User: The target is a single-stranded DNA-binding protein from the Parcubacteria group: MILLSNLIITFMNKAQLIGNLTKDVELRNTQSGKIVGGVTLATNKTITDQAGNKNKQATFHNLVIWNKAAEILAQYAHKGSKIYVEGEISNRSYDKPDGTKGYVSEIIVQEFEFLDGKAPDGAEPRETTAAPRTAAAAPKKPVGESEQSGTEEISVKNIPF
The starting binder is a nanobody, numbered sequentially along its chain: QVQLVESGGGSVQAGGSLRLSCAASGSTISDLPMAWFRQAPGKGREGVAVISYSTAYADAVKGRFTISQDNAKNTLYLQMNSLKPEDTAMYYCAAANFRVRPYYLMNPGFLEYWGQGTQVTVSS

Backbone model:
Amino acid sequence: MILLSNLIITFMNKAQLIGNLTKDVELRNTQSGKIVGGVTLATNKTITDQAGNKNKQATFHNLVIWNKAAEILAQYAHKGSKIYVEGEISNRSYDKPDGTKGYVSEIIVQEFEFLDGKAPDGAEPRETTAAPRTAAAAPKKPVGESEQSGTEEISVKNIPF
Amino acid sequence: QVQLVESGGGSVQAGGSLRLSCAASGSTISDLPMAWFRQAPGKGREGVAVISYSTAYADAVKGRFTISQDNAKNTLYLQMNSLKPEDTAMYYCAAANFRVRPYYLMNPGFLEYWGQGTQVTVSS
């Protein structure tokens, strides 16, 4: 933004989140030669129900990360890693197989920070040939995340929540 | 596509000064973290200075080098004072496609875009 005699009107579209990755970042190459990373970030808040009981409410956020940022996040973060992210909200619709419209909200990551000590400074790179991490080895509670892995293009546009 | 072109390198005697420039095109320089790296013969590239929300410097250049940018000219600068023979290297301008604490951008693996470099030679 420039604050001069020629004021330029701008728009702001920004989300800021601190949460835990629900899985390892999935990297794919696009046909244009770019790298795209996809992952879901879980945030929690404590709510009090009508009986006075405290419960956690999880919210799941689709992250899309591009190019070097995606490579770095995938290299130094894993399922369960706590990170700060900041980015642009992108809301889209898509056609479902049943003819109705689906909607997806995603955050195009522009900034992140490692919050659990697994940063490049003192963290080992993510294992490249490590034993597979299965869903059974990583509890998913509350379970609301969808892990769509595959040979398909990574399209957060078509990931239901 | 971001393109970076360095200039201002040359030969100088120890104790002298140089100012490096990096002209950017294809993006607004204030939108990206920017950095200077250097590479001496037979060594890897090492971070010299980073500018993002704040600045960071390699210990070897603190107090002698200053990173800055001119947004109107879309140009990054490195003012190098009190030059030493060990500052002799090819100097590279670089940019990231994401923000993170400036310290992490001292790692060349975090930078997306690179210039071709400008040589700085400091004689005794």
């Amino acid at each position: 933004m420039i604050l001069l005699s020629n004021l330029i009107i701008t728009f702001m579209n920004k989300a800021q989140l601190i949460g835990n990755l629900t899985k390892d970042v999935e990297l794919r190459n696009t046909q244009s030669g770019k790298i795209v990373g996809g992952v879901t970030l879980a945030t929690n808040k404590t709510i009090t129900d009508q009986a006075g009981n405290k419960n956690k409410q999880a919210t799941f956020h689709n992250l899309v990360i591009w190019n070097k940022a995606a490579e770095i996040l995938a290299q130094y973060a894993h399922k369960g890693s706590k990170i700060y992210v900041e980015g642009e909200i992108s809301n889209r619709s898509y056609d479902k197989p049943d003819g109705t419209k689906g909607y997806v909200s995603e955050i195009i990551v522009q900034e992140f920070e490692f919050l659990d000590g697994k940063a490049p400074d003192g963290a080992e790179p993510r294992e490249t040939t490590a034993a597979p991490r299965t869903a059974a080895a990583a509890p998913k509670k509350p379970v609301g995340e969808s892990e769509q892995s595959g040979t398909e293009e990574i399209s957060v546009k078509n990931i239901p929540f | 596509q971001v393109q970076l072109v360095e200039s201002g390198g040359g030969s100088v005697q120890a104790g002298g000064s140089l100012r490096l420039s990096c002209a950017a095109s294809g993006s607004t320089i204030s939108d990206l973290p920017m950095a200077w790296f250097r590479q001496a013969p037979g060594k890897g590239r090492e971070g010299v200075a980073v500018i993002s929300y704040s600045t960071a410097y390699a210990d070897a250049v603190k107090g002698r080098f200053t990173i800055s940018q001119d947004n109107a000219k879309n140009t990054l600068y490195l003012q190098m004072n009190s030059l030493k023979p060990e500052d002799t290297a090819m100097y590279y301008c670089a940019a990231a496609n994401f923000r993170v604490r400036p310290y992490y951008l001292m790692n060349p693996g975090f930078l997306e875009y690179w210039g071709q470099g400008t040589q700085v030679t400091v004689s005794s």
Where do they meet?

Reply: The site spans target strand residues E86 and Q110 to F114, helical K68, A69, I72 and Y76, and loop residues N67 and A119 to G122. The binder reaches it mainly through CDR3. All structures and effects here are computed by a model, not measured.

User: The starting binder is the reference. In CDR2, its Y53 hydrogen-bonds to target E111. In CDR3, V100 grazes target F112 and E113, and F110 rests against target I72, Y76 and P120. Does Y53→R/V100→I/F110→L do anything to binding?

Reply: Yes, it is predicted to weaken it greatly, leaving no reliable pose. Leucine may cover that hydrophobic patch less well than a ring, but the three changes cannot be separated.

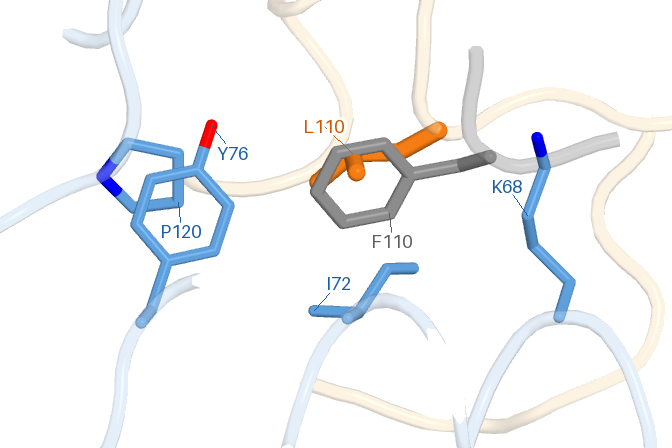
Binder F110→L near target K68, I72, Y76 and P120, with the old side chain gray, the new one orange and target residues blue. Here and below, any dashes link polar atoms that lie close in one sampled model; only those that persist from model to model count as bonds in the text.

User: Binder R99 makes backbone-to-backbone hydrogen bonds with target Q110 and F112 and lies against E111, while binder L111 brushes target K68. If the binder carried R99→D/L111→I, would binding get stronger?

Reply: No, predicted binding would weaken sharply, and the model cannot place the binder with confidence. Aspartate beside target E111 plausibly brings charge repulsion.

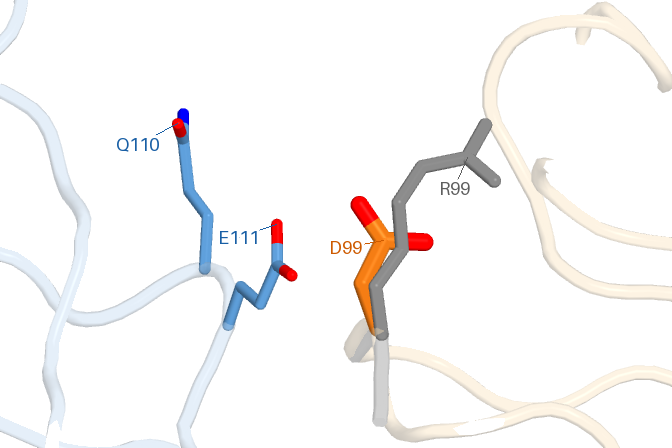
R99→D near target Q110 and E111, with the variant laid onto the earlier pose.

User: Binder N97 hydrogen-bonds to the backbone of target W66 and A69. Should I prioritize Y53→G/N97→G/R99→N, which also alters both residues touching target E111?

Reply: No, deprioritize it; predicted binding falls, with no dependable pose. The glycines remove hydrogen-bonding side chains and may loosen the loops.

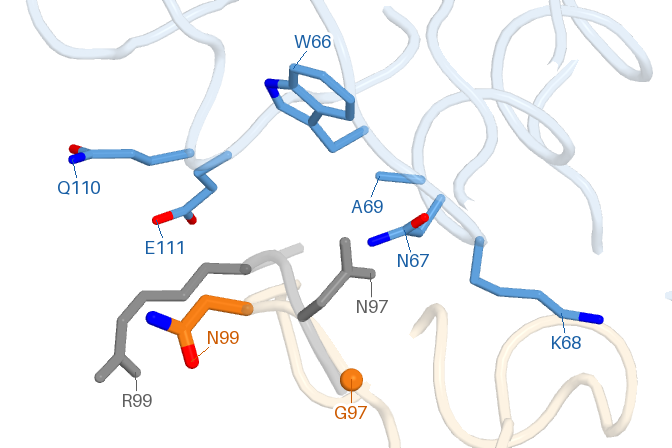
R99→N and N97→G near target W66, A69, Q110 and E111.

User: Binder Y104 sits against target A119 and P120, and G109 skims target K68 and I72. Does R99→G/Y104→H/G109→S, again altering the strand-pairing residue, affect binding?

Reply: Yes, it weakens predicted binding severely, and the pose is uncertain. Glycine may make the pairing too flexible, and histidine offers the target's proline a smaller, more polar ring.

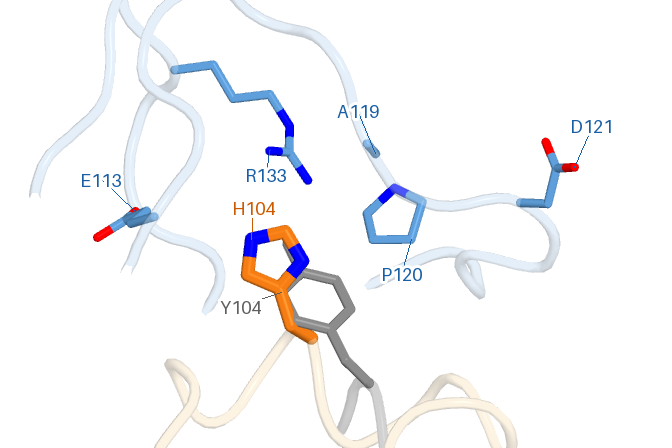
Y104→H near target A119, P120 and D121.

User: Would R99→H/G109→F, at those same strand and helix contacts, make binding stronger?

Reply: No, it is expected to be far weaker, with no convincing placement. Histidine lacks arginine's reach and dependable charge, and phenylalanine may crowd the helix.

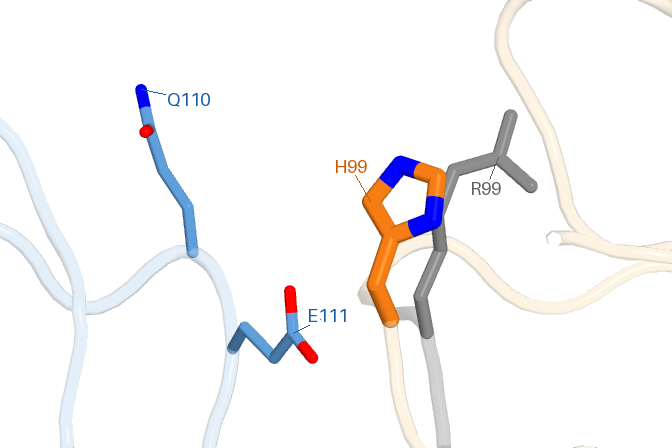
R99→H near target Q110 and E111.

User: Binder R101 lies against target E113, forming a salt bridge and a backbone hydrogen bond. Binder Y103 has no lasting contact. Is R101→Y/Y103→I worth prioritizing?

Reply: No, predicted binding drops steeply and no pose is trustworthy. Losing the positive charge beside target E113 is one possible cause.

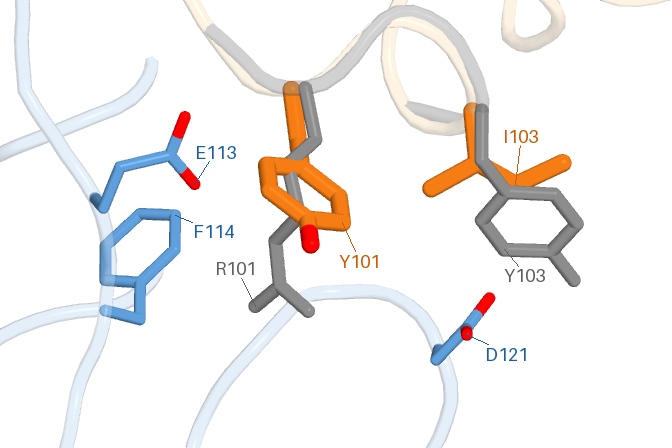
R101→Y and Y103→I near target E113, F114 and D121, with the variant laid onto the earlier pose.

User: Binder F98 nestles against target K68, A69, I72 and F112, while V100 only grazes the strand. Does F98→Y/V100→T do anything?

Reply: Yes, it strengthens predicted binding and becomes the reference. In a shifted pose, Y98 keeps those contacts except I72, and T100 hydrogen-bonds to the backbone of target F112. Binder N97 loses its bond to A69, and R101 its backbone bond to E113. Threonine adds a hydroxyl to valine's shape, which may suit an exposed strand edge, though either change could drive the gain.

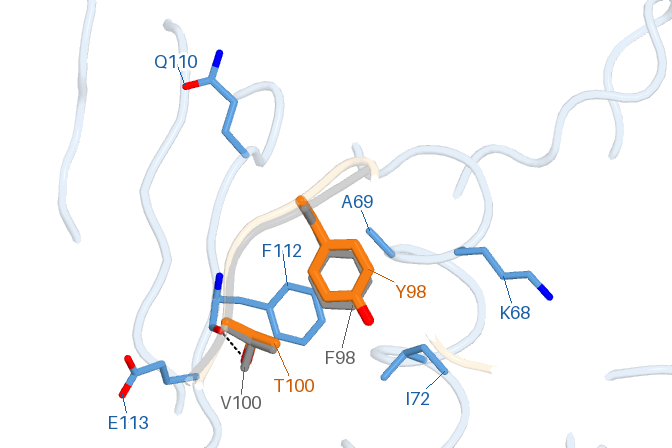
F98→Y and V100→T near target K68, A69, I72 and F112.

User: Binder N97 still bonds to target W66's backbone, and R101 still forms its salt bridge with E113. Would N97→Y/R101→Q strengthen binding?

Reply: No, modelled binding would weaken greatly, without a credible pose. Tyrosine may be too bulky here, and glutamine gives up the charge.

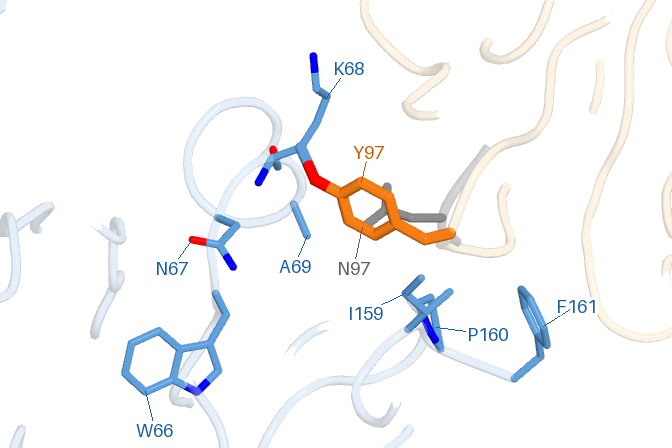
N97→Y near target W66, N67, K68 and A69.

User: Binder Y53 hydrogen-bonds to target E111, and N107 lightly meets target G122, A123 and P125. Should I prioritize Y53→R/N107→M?

Reply: Yes, predicted binding rises, making this the reference. The pose moves, R53 forms salt bridges with target E86 and E111, and M107 settles against P120. Arginine likely suits the paired acids. Y53→R also appeared in the first trial, so that loss may have come from its companions or the different background.

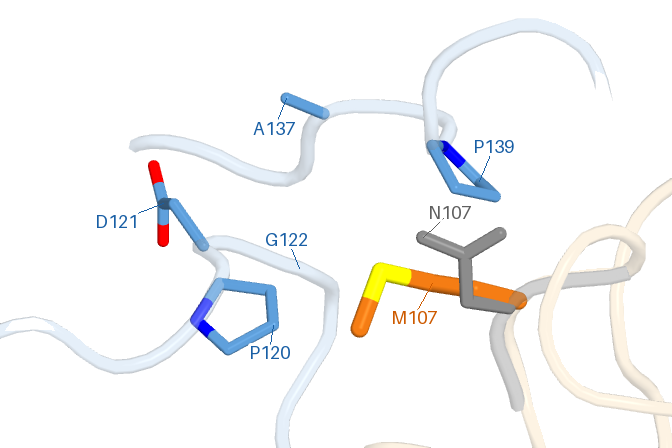
N107→M near target P120, D121 and G122, with the old binder laid onto the new pose.

User: With binder R99 on the target strand and M107 on target P120, does R99→G/M107→V alter binding?

Reply: Yes, it is predicted to weaken it greatly. The binder shifts, and G99 keeps the backbone bonds but no longer lies against target E111, while V107 touches G122 instead of P120. Backbone pairing alone appears insufficient.

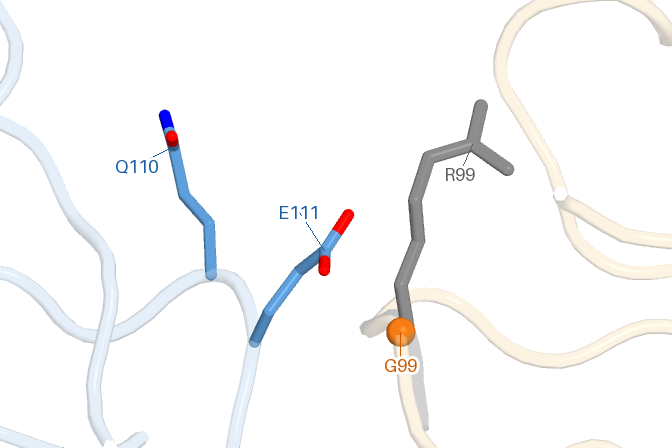
R99→G near target Q110 and E111.

User: Binder Y103 now skims target A123, E124 and R133, M107 touches P120, and L111 brushes K68. Would Y103→D/M107→E/L111→A make binding stronger?

Reply: No, predicted binding would stay about the same, so the reference stands. The pose shifts, D103 has no lasting contact, E107 grazes target G122, and A111 still brushes K68. Methionine's contact seems dispensable, which points toward positions 53 and 99 in the previous two trials.

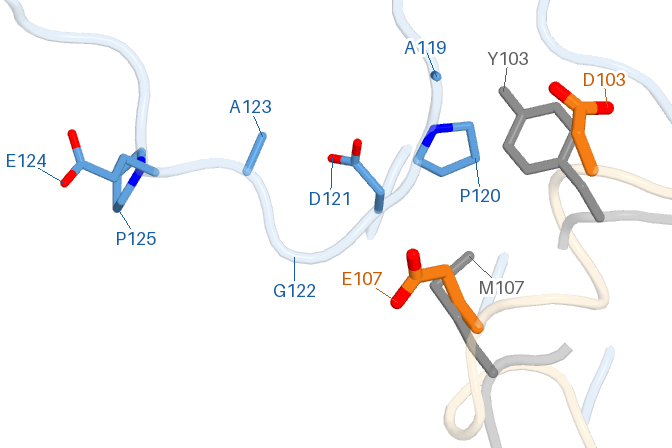
M107→E and Y103→D near target P120, G122, A123 and E124.

User: Binder A56, in CDR2, makes no regular contact, whereas R99 pairs with the strand and touches target E111. Should I prioritize A56→L/R99→N?

Reply: No, expected binding falls. L56 stays clear of the target and N99 keeps arginine's contacts. In the shifted pose, binder R53 even gains a salt bridge to target E113, and M107 reaches A123. The contacts do not explain the loss, though the missing charge at 99 might.

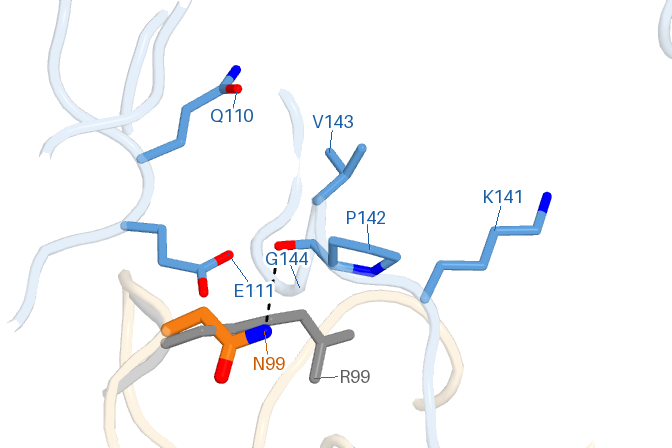
R99→N near target Q110 and E111, with the old binder laid onto the new pose.

User: Binder Y57, also in CDR2, has no stable contact, and Y103 only skims the target. Does Y57→L/Y103→D do anything?

Reply: Not really, it is predicted to be neutral and is not carried forward. The pose moves, but neither new residue holds a contact, suggesting both positions are peripheral.

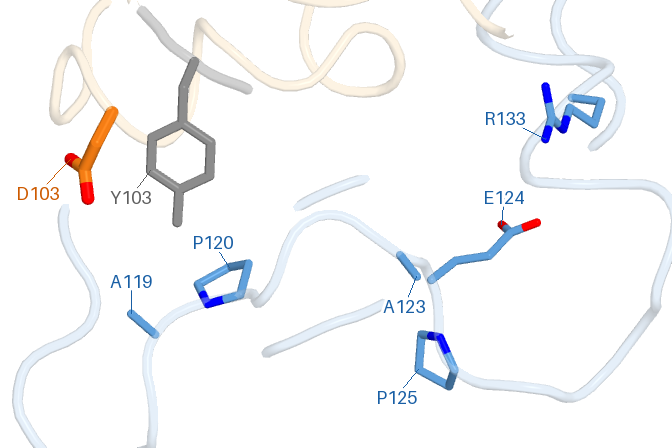
Y103→D near target A123, E124 and R133.

User: Binder R53 bridges target E86 and E111, and F110 covers target I72, Y76 and P120. If the binder carried R53→P/F110→Y, would binding strengthen?

Reply: No, it is predicted to weaken sharply. The binder shifts, P53 loses both salt bridges, and Y110 keeps target I72 and P120 but loses Y76. Proline cannot pair with acids, and the added hydroxyl may fit the hydrophobic patch poorly.

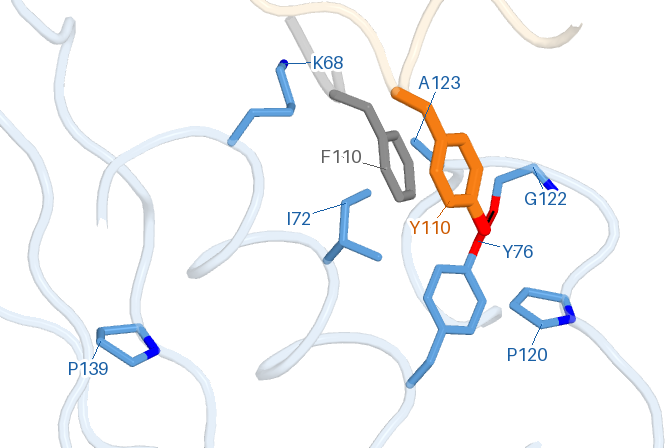
F110→Y near target I72, Y76 and P120.

User: Binder Y98 rests on target K68, A69 and F112, and F110 on that hydrophobic patch. Should I prioritize Y98→L/F110→D?

Reply: No, predicted binding falls a long way, with no reliable pose. Both rings disappear, and placing aspartate against a nonpolar surface is probably costly.

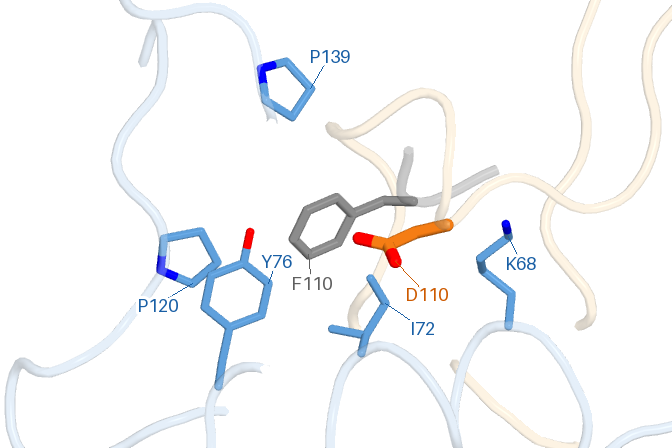
F110→D near target I72, Y76 and P120, with the variant laid onto the earlier pose.

User: Binder N97 now lacks a lasting contact, R101 lies against target E113 in a salt bridge, and Y103 skims target A123, E124 and R133. Does N97→S/R101→K/Y103→E affect binding?

Reply: Yes, it strengthens predicted binding and becomes the reference. S97 and E103 hold no steady contacts, and K101 touches target E113 without the salt bridge. As the pose shifts, binder T100 also settles against target F112. Better seating on the strand may help, but the contacts do not clearly explain the gain.

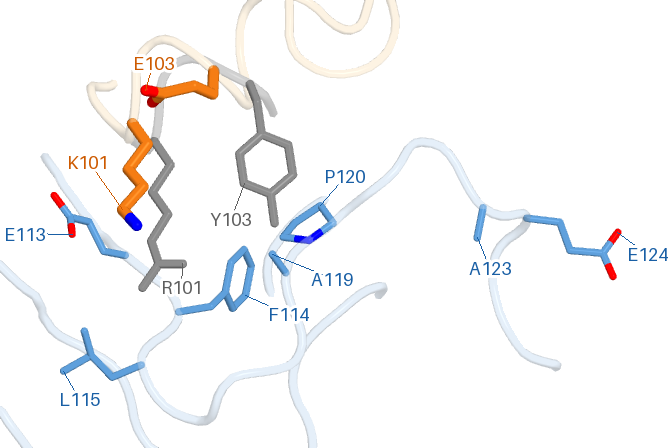
R101→K and Y103→E near target E113, F114, A123 and E124.

User: Which design is best overall?

Reply: That one, carrying Y53→R/N97→S/F98→Y/V100→T/R101→K/Y103→E/N107→M. It has a confidently modelled interface and is predicted to bind far better than the start: QVQLVESGGGSVQAGGSLRLSCAASGSTISDLPMAWFRQAPGKGREGVAVISRSTAYADAVKGRFTISQDNAKNTLYLQMNSLKPEDTAMYYCAAASYRTKPEYLMMPGFLEYWGQGTQVTVSS

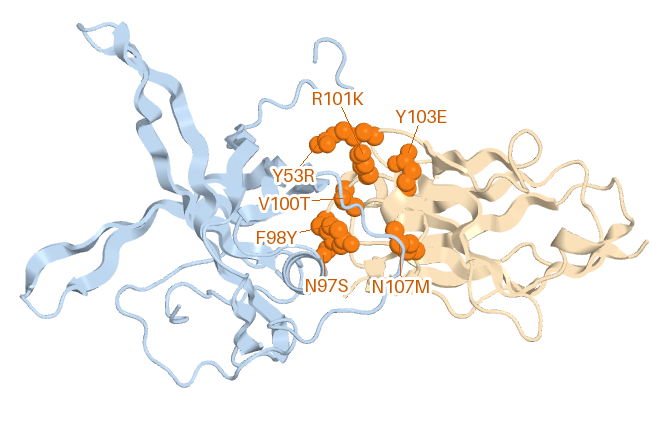
The final complex, with the target pale blue, the binder pale orange and side chains differing from the start as orange spheres.

User: What does this target want from a binder?

Reply: The predictions favor positive side chains facing its acidic strands: arginine at binder 53 for target E86 and E111, arginine at 99 over E111, and lysine or arginine at 101 beside E113. Backbone pairing at 99 and a small hydroxyl-bearing residue at 100 engage the strand edge.

They also favor aromatic rings on the nonpolar surfaces: binder Y98 against target K68, A69 and F112, Y104 against F114, A119 and P120, and F110 against I72, Y76 and P120. Binder E112 bonds to target K68's backbone but is untested. Binder positions 57, 103, 107 and 111 look more tolerant.

The predictions argue against replacing R99 or F110, removing the charge at 101, putting proline at 53, or shrinking the rings at 98 and 104. Every trial combines changes, so these preferences are inferences, best supported where losses recur, as at 99 and 110.